# Designing a nanobody against a heavy metal translocating P-type ATPase

The target is a heavy metal translocating P-type ATPase from Gloeothece, possibly a single domain of it.

Target sequence: MEYDVVHQVPGRVRYRIPQLAHDPELVENLQFLLGREEYVTEVRIKPFASSLVVSYQTESLSAEKVQTQLENLFKIADLVFPKEVQKKP

Starting nanobody, numbered sequentially like the target: QVKLQESGGGLVQPGESLTLSCAVSVRDFDRMVFGWYRQAPGKQREMVASILNEVINIYLDSVKGRFTVSRDNTKNTVKLQMNSLKPEDTAIYYCNAFNKRRKRKNEYWGQGTQVTVSS

A model of the two together, with the target as the first chain:
């Protein structure tokens, strides 16, 4: 899925994800996947604005590491819904 | 109803290998997404690897090329092959699973297995 970082400060990042506007299961999957991560403190999705805001703790994970973890969760969320890519080991 | 049971942890020296195994007791194994998480002392738990199916997997950058996640749908087993272990890999490793279609009510965690890489 496509995403861009629109704005970020320590402890908060906003992504633009166009697929959110047309995929309510992606919305639910992102809320689930992000909500179970210990470093995540708030998840706010405005689907029709294609907006995802994540607030997070920086106590033991750097902002860079958190962003990498979030982007990996985006890949999982996308692969669960759109079954368009099969990747050989 | 779903039970995850990790095994294969232990004490090893840097550069050695371990294979972690997660025995999964569930009827719809093929509908599950599995992950390995780890938690070092004093740190927050982090995702190490995730596997959607036998082909699609995702890794923490620091373990890419060293760790391999796999699943065996015949034996209902998920494995994490850990090669070239480093002291920074020392943690409790947890197996995690959730159902693709009922994510909120179907998340499951194992109790963890300790991996210690001596410094």
């Amino acid at each position: 899925m496509e995403y861009d970082v629109v704005h970020q400060v320590p402890g908060r990042v906003r992504y633009r994800i166009p697929q959110l506007a047309h995929d309510p299961e992606l919305v639910e999957n992102l809320q689930f996947l992000l909500g179970r991560e210990e470093y995540v403190t708030e998840v706010r999705i405005k689907p029709f604005a294609s907006s995802l805001v994540v607030s997070y703790q920086t106590e033991s994970l750097s902002a860079e590491k958190v962003q990498t973890q979030l982007e990996n969760l985006f890949k999982i969320a996308d692969l669960v819904f759109p079954k368009e890519v099969q990747k050989k080991p | 109803q779903v039970k995850l049971q990790e095994s294969g942890g232990g004490l090893v020296q840097p550069g050695e290998s371990l294979t972690l195994s997660c025995a999964v007791s569930v009827r719809d194994f093929d509908r599950m997404v599995f992950g390995w998480y780890r938690q070092a002392p004093g740190k927050q738990r982090e995702m190490v690897a995730s596997i959607l199916n036998e082909v699609i997997n995702i890794y923490l950058d620091s373990v890419k090329g060293r760790f391999t996640v796999s699943r065996d749908n015949t034996k209902n087993t998920v494995k994490l092959q850990m090669n070239s272990l480093k002291p920074e890999d020392t943690a409790i490793y947890y197996c995690n699973a959730f159902n693709k279609r009922r994510k909120r009510k179907n998340e499951y965690w194992g109790q963890g297995t300790q991996v210690t890489v001596s410094s």

All structures and binding outcomes here are computed predictions rather than measurements.

## 1. I58Y

What happens when I58Y puts an aromatic ring into the binder's CDR2? The mutant is expected to be a weaker binder. I58 rests against N72, K75 and I76 on a target helix, whereas the tyrosine version cannot be placed reliably. The ring may be too bulky for this spot.

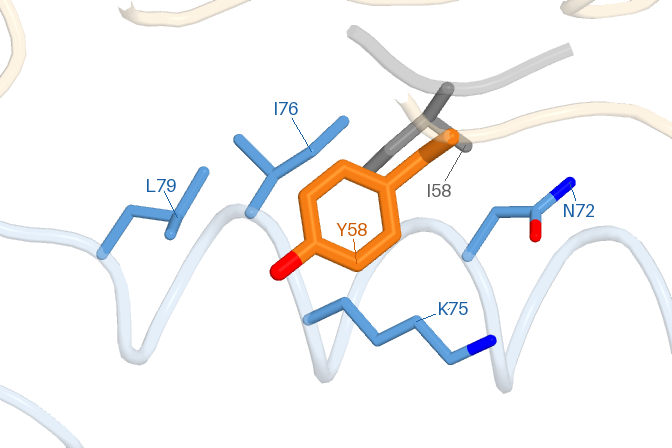
I58Y beside target N72, K75, I76 and L79, with the old side chain gray, the new one orange and target residues blue. Here and below, any dashes link polar atoms that lie close in one sampled model; the text counts only contacts that most of the models share.

## 2. I58Q, K100R and K103R

How does I58Q fare alongside K100R and K103R in CDR3? Predicted affinity decreases sharply, and no trustworthy pose emerges. In the baseline, K100 touches target V80 and K103 has no steady partner. Both arginines preserve the charge, so the polar glutamine beside target I76 is a plausible culprit, though untested alone.

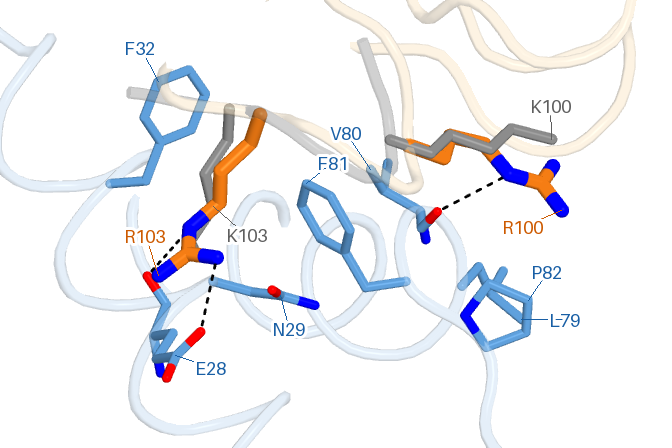
K100R and K103R with target E28, N29, F32 and L79 to P82.

## 3. I58G

Can I58G do without the side chain altogether? This is predicted to be very damaging, and the complex becomes uncertain. Glycine offers nothing to replace isoleucine's packing on target N72, K75 and I76, and may also loosen the backbone.

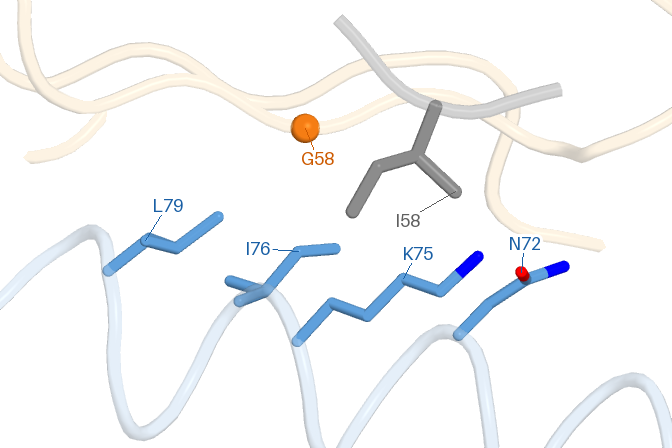
I58G with target N72, K75, I76 and L79.

## 4. E107D

What does shortening a CDR3 acid with E107D do? The modelled interaction gets stronger. Aspartate keeps glutamate's packing and salt bridge with target R36 and also touches target F32. Elsewhere, binder M47 gains target N72 while binder I56 leaves target L79. The shorter chain may hold the charge pair more snugly. This mutant becomes the baseline.

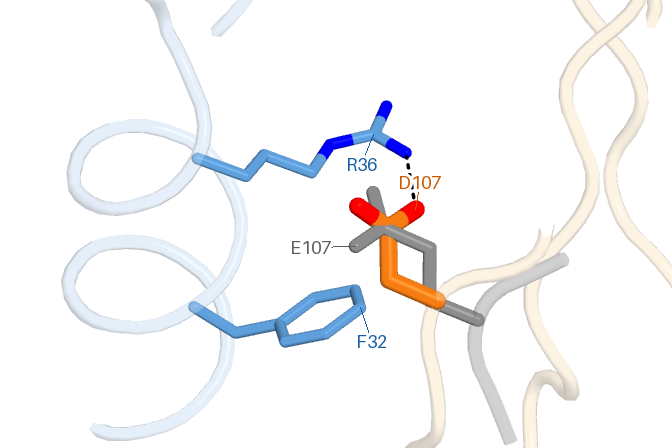
E107D with target F32 and R36.

## 5. K105F

And if K105F trades a CDR3 charge for a ring? The result is a large predicted gain. Lysine hydrogen-bonds to target N29 and lies against N29 and F32; phenylalanine gives up that bond but covers E28, N29 and F32, probably burying more of the helix.

The loop's other contacts shift too. Binder K100 leaves target V80 and takes over the N29 hydrogen bond, and both K100 and binder K103 form salt bridges with target E28. K105F is carried forward.

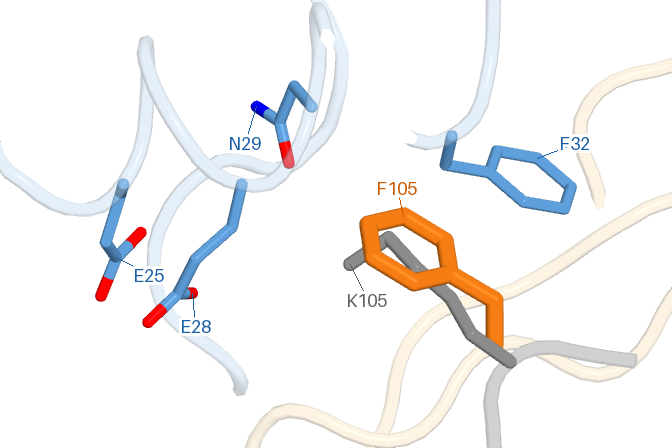
K105F with target E25, E28, N29 and F32.

## 6. I58V, K100R and R101S

What comes of combining I58V, K100R and R101S? Predicted affinity increases. V58 preserves isoleucine's contacts. R100 retains lysine's bonds to target E28 and N29, hydrogen-bonds to the E25 backbone, packs against E25, E28, V80 and P82, and makes a backbone-to-backbone bond with K83. S101 hydrogen-bonds to target E84, where R101 had no stable contact.

In CDR1, binder D28 and R31 now engage target K83, although the framework loses its contacts with target S60. Arginine's reach is an appealing explanation, but no mutation can take sole credit. All three enter the baseline.

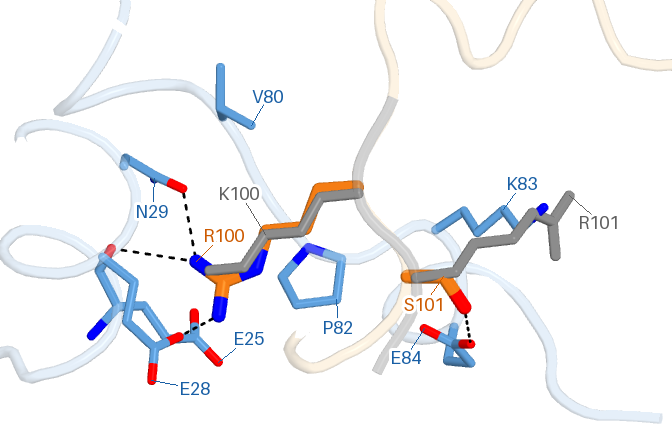
K100R and R101S with target E25, E28, N29, V80 and P82 to E84.

## 7. N57D, S101E and R102E

How does the binder respond to the added acids of N57D, S101E and R102E? The modelled interaction gets weaker. Position 57 only grazes target K75 either way. E101 loses serine's bond to target E84, and E102 loses arginine's faint contacts with target E28, P82 and E84. CDR1 also releases target K83. Repulsion from the target's glutamates may contribute.

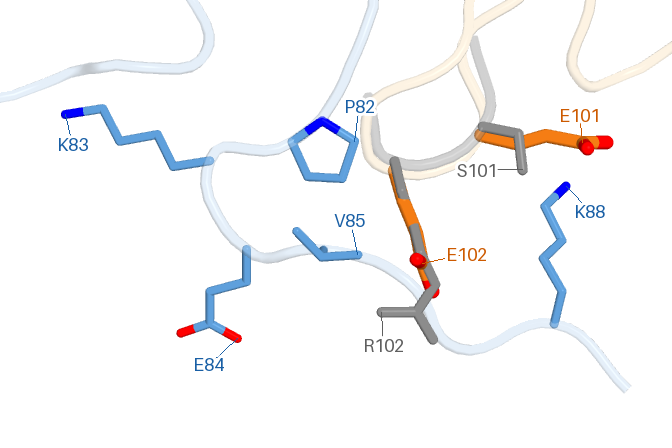
R102E and S101E with target P82 to V85 and K88.

## 8. L52T, F98Q and F105L

What about L52T, F98Q and F105L together? They bring a large predicted loss, with no dependable pose. In the baseline, L52 meets target I76 and L79, F98 meets F32, L33, R36 and V80, and F105 covers E28, N29 and F32. Each replacement is smaller or more polar, so lost hydrophobic packing is the likely cause, though the blame cannot be divided.

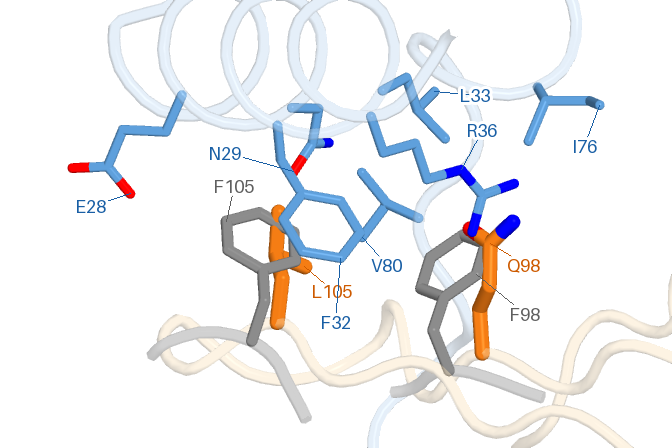
F98Q and F105L with target E28, N29, F32, L33, R36, I76 and V80.

## 9. R31K

Does R31K in CDR1 make a difference? It is predicted to be tolerated, with little change. Lysine still lies against target K83 but drops arginine's hydrogen bond to target Q86, suggesting that bond matters little. The baseline keeps R31.

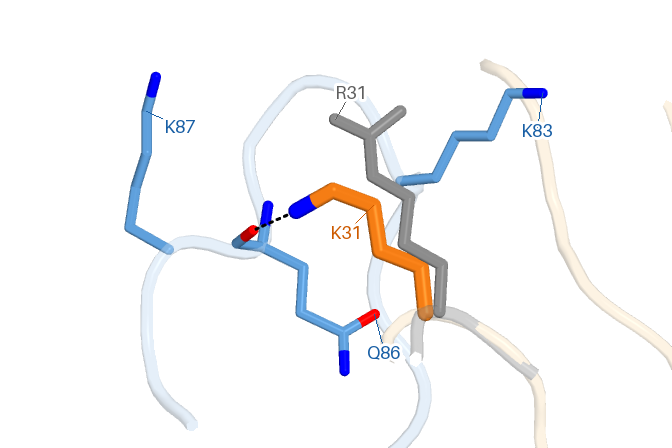
R31K with target K83, Q86 and K87.

## 10. R102W

What does the large ring of R102W bring to CDR3? Predicted affinity is essentially unchanged. Arginine only brushes target E28, P82 and E84, and tryptophan only brushes P82. Neither seems close enough to contribute much, and R102 stays.

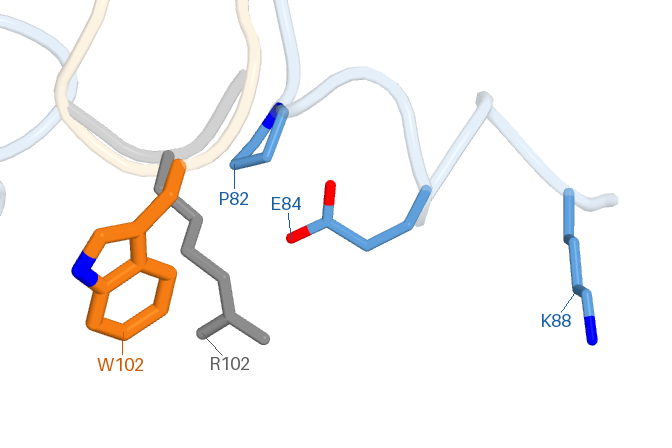
R102W with target P82, E84 and K88.

## 11. R100L

How does a hydrophobic side chain do at position 100, as R100L? The mutant is expected to be a much weaker binder. Arginine's network, stretching from target E25, E28 and N29 to K83, shrinks to a touch on N29, and CDR1 lets go of K83. Leucine lacks the length, charge and hydrogen-bond donors that this acidic patch appears to favor.

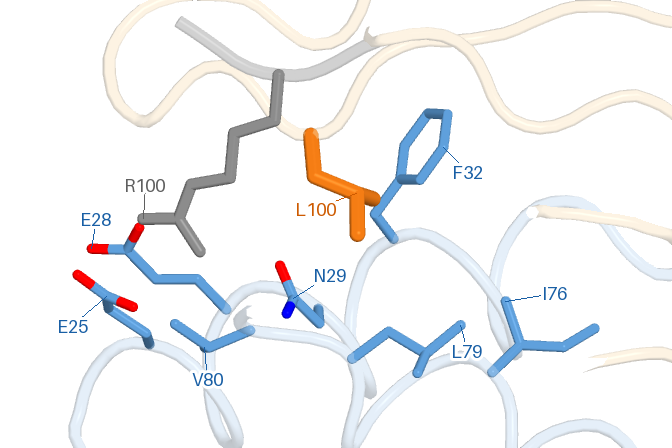
R100L with target E25, E28, N29, F32, I76, L79 and V80.

## 12. D107Y

What follows when D107Y places a ring by target F32? Predicted affinity falls steeply, and the binder's position becomes unclear. Tyrosine cannot reproduce aspartate's salt bridge with target R36, and its bulk may crowd the helix.

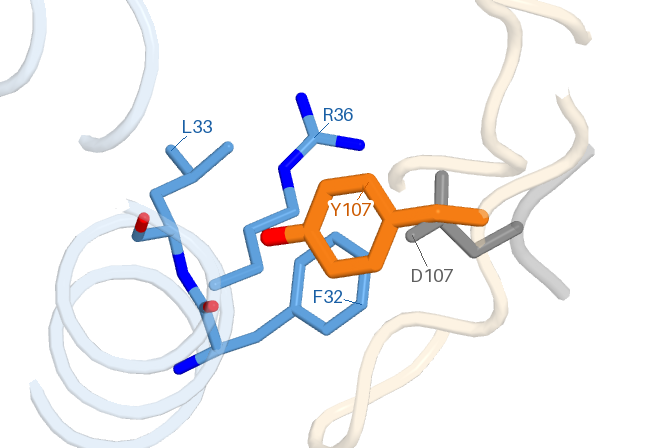
D107Y, laid onto the baseline's pose, with target F32, L33 and R36.

## 13. V58L, Y59F and F105N

Where do V58L, Y59F and F105N leave the design? The modelled interaction gets much weaker. L58 keeps valine's partners, but F59 only skims target N72, losing the backbone hydrogen bond Y59 made. N105 hardly reaches target F32 and abandons E28 and N29. Losing the ring at 105 would fit the earlier predicted gain from K105F, but it is not isolated here.

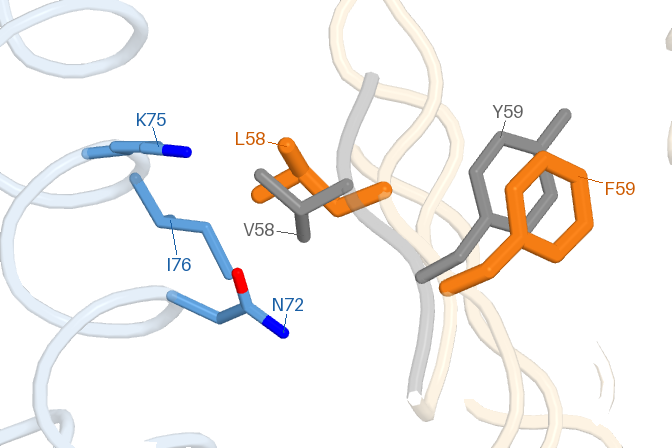
V58L and Y59F with target N72, K75 and I76.

## 14. F98V

Is the compact hydrophobic side chain of F98V a match for phenylalanine? It is predicted to be highly damaging. Valine keeps target F32 and picks up F81, but loses L33, R36 and V80, while CDR1 detaches from target K83. The ring seems to span the gap between the target's helix and its V80 loop in a way valine cannot.

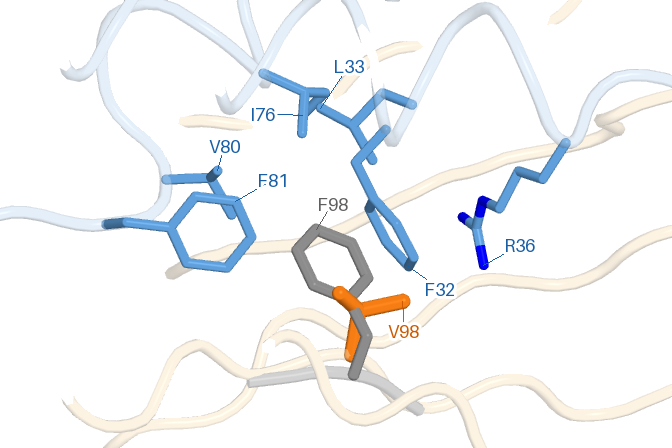
F98V with target F32, L33, R36, I76, V80 and F81.

## 15. V58A

What is the effect of trimming CDR2 with V58A? Predicted affinity decreases markedly. Alanine still touches target N72 and I76 but no longer K75, and binder M47 and L52 both lose I76. Together with the glycine result, this suggests that position 58 needs enough bulk to seat its neighbors against the helix.

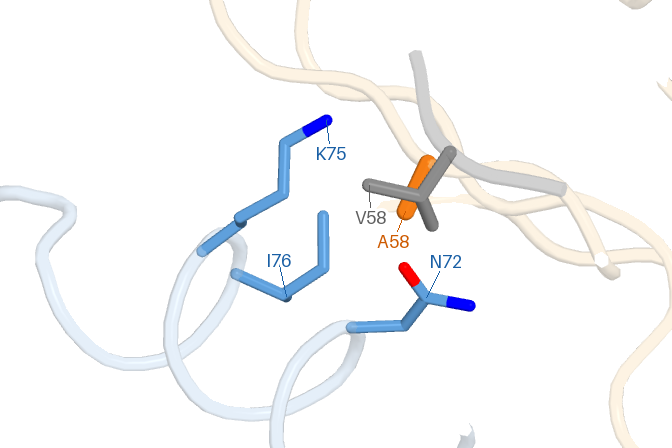
V58A with target N72, K75 and I76.

## 16. I56D, F98V and S101Y

How does F98V behave in company with I56D and S101Y? This is a predicted loss. D56 touches target L79 as isoleucine did, V98 again trades target L33, R36 and V80 for F81, and Y101 loses serine's bond to target E84. The contacts do not explain why the drop is milder than with F98V alone.

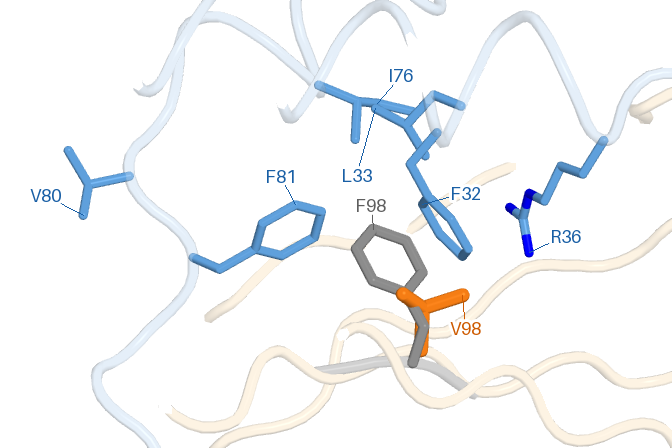
F98V with target F32, L33, R36, I76, V80 and F81.

## 17. D107N

What if D107N keeps the shape but removes the charge? The mutant is expected to be a weaker binder. Asparagine still touches target F32, but the salt bridge with target R36 becomes a neutral hydrogen bond, and CDR1 loses target K83. The near-identical shapes suggest that the charge itself counts.

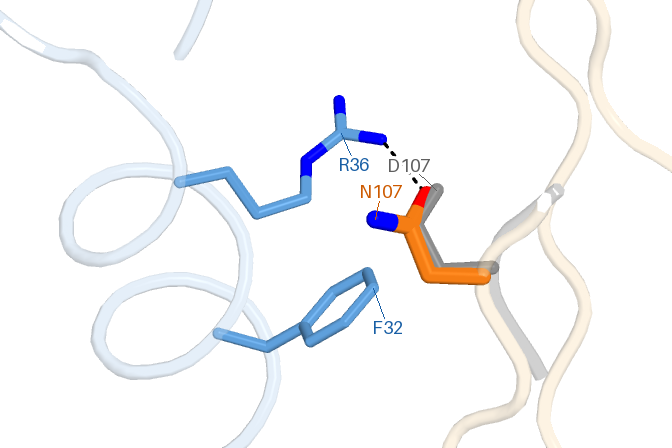
D107N with target F32 and R36.

## 18. N99L, F105Y and D107Y

What do N99L, F105Y and D107Y do to CDR3? The modelled interaction gets far weaker, with no credible pose. N99 only grazes target K83 in the baseline, F105Y adds a hydroxyl to the ring lying on target E28, N29 and F32, and D107Y removes the acid facing target R36. Since D107Y alone gives a large predicted loss, little can be concluded about the other two.

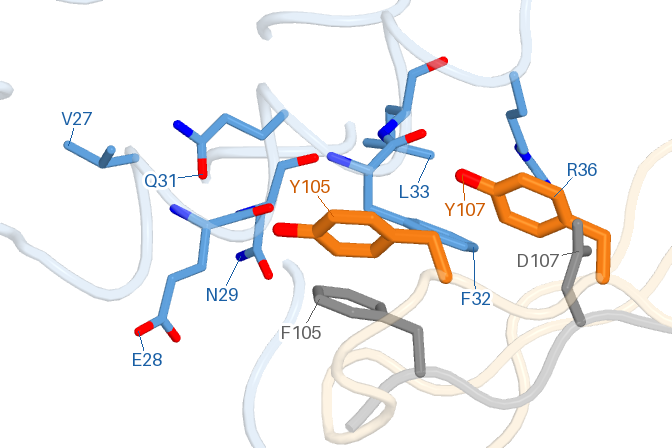
F105Y and D107Y, laid onto the baseline's pose, with target V27 to N29, Q31 to L33 and R36.

## The resulting design

The best design is mutant 6, which carries I58V, K100R, R101S, K105F and E107D. It has a confidently modelled interface and is expected to be a much stronger binder than the starting nanobody.

Final sequence: QVKLQESGGGLVQPGESLTLSCAVSVRDFDRMVFGWYRQAPGKQREMVASILNEVINVYLDSVKGRFTVSRDNTKNTVKLQMNSLKPEDTAIYYCNAFNRSRKRFNDYWGQGTQVTVSS

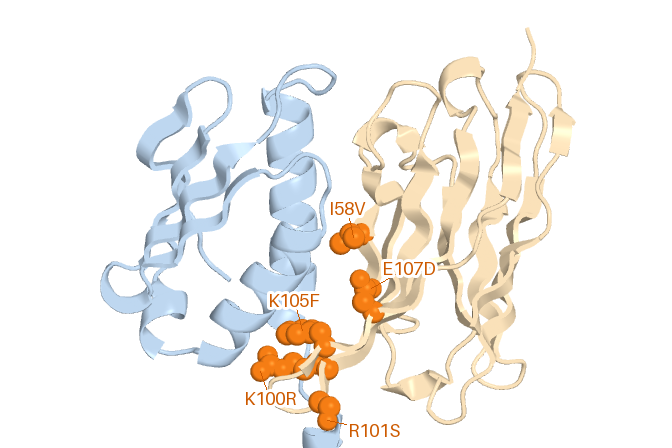
The whole final complex, with the target pale blue, the binder pale orange and the side chains that differ from the start as orange spheres.

## What this target wants

The predictions favor a CDR3 that combines rings and charges along the target helix from E25 to R36. That means phenylalanine at binder positions 98 and 105 around target F32, a short acid at 107 facing target R36, and arginine at 100 linking the acidic patch at target E25 and E28 to the stretch from V80 to K83. Serine at 101 can bond to target E84, though its benefit is never tested alone.

Against target N72, K75 and I76, the predictions favor a medium, branched hydrophobic residue at binder position 58, such as valine or isoleucine. Binder M47, L52 and I56 extend that packing. The framework adds polar contacts through Y37, Q44, R45 and E46, which these mutants leave untested. Binder D28's salt bridge with target K83 disappears in many mutants predicted to be weaker, so it may signal a well-seated binder.

Positions 31 and 102 appear more forgiving. The predictions argue against tyrosine or very small residues at 58, shrinking the rings at 98 or 105, leucine at 100, removing the charge at 107, and probably adding acids near target E84.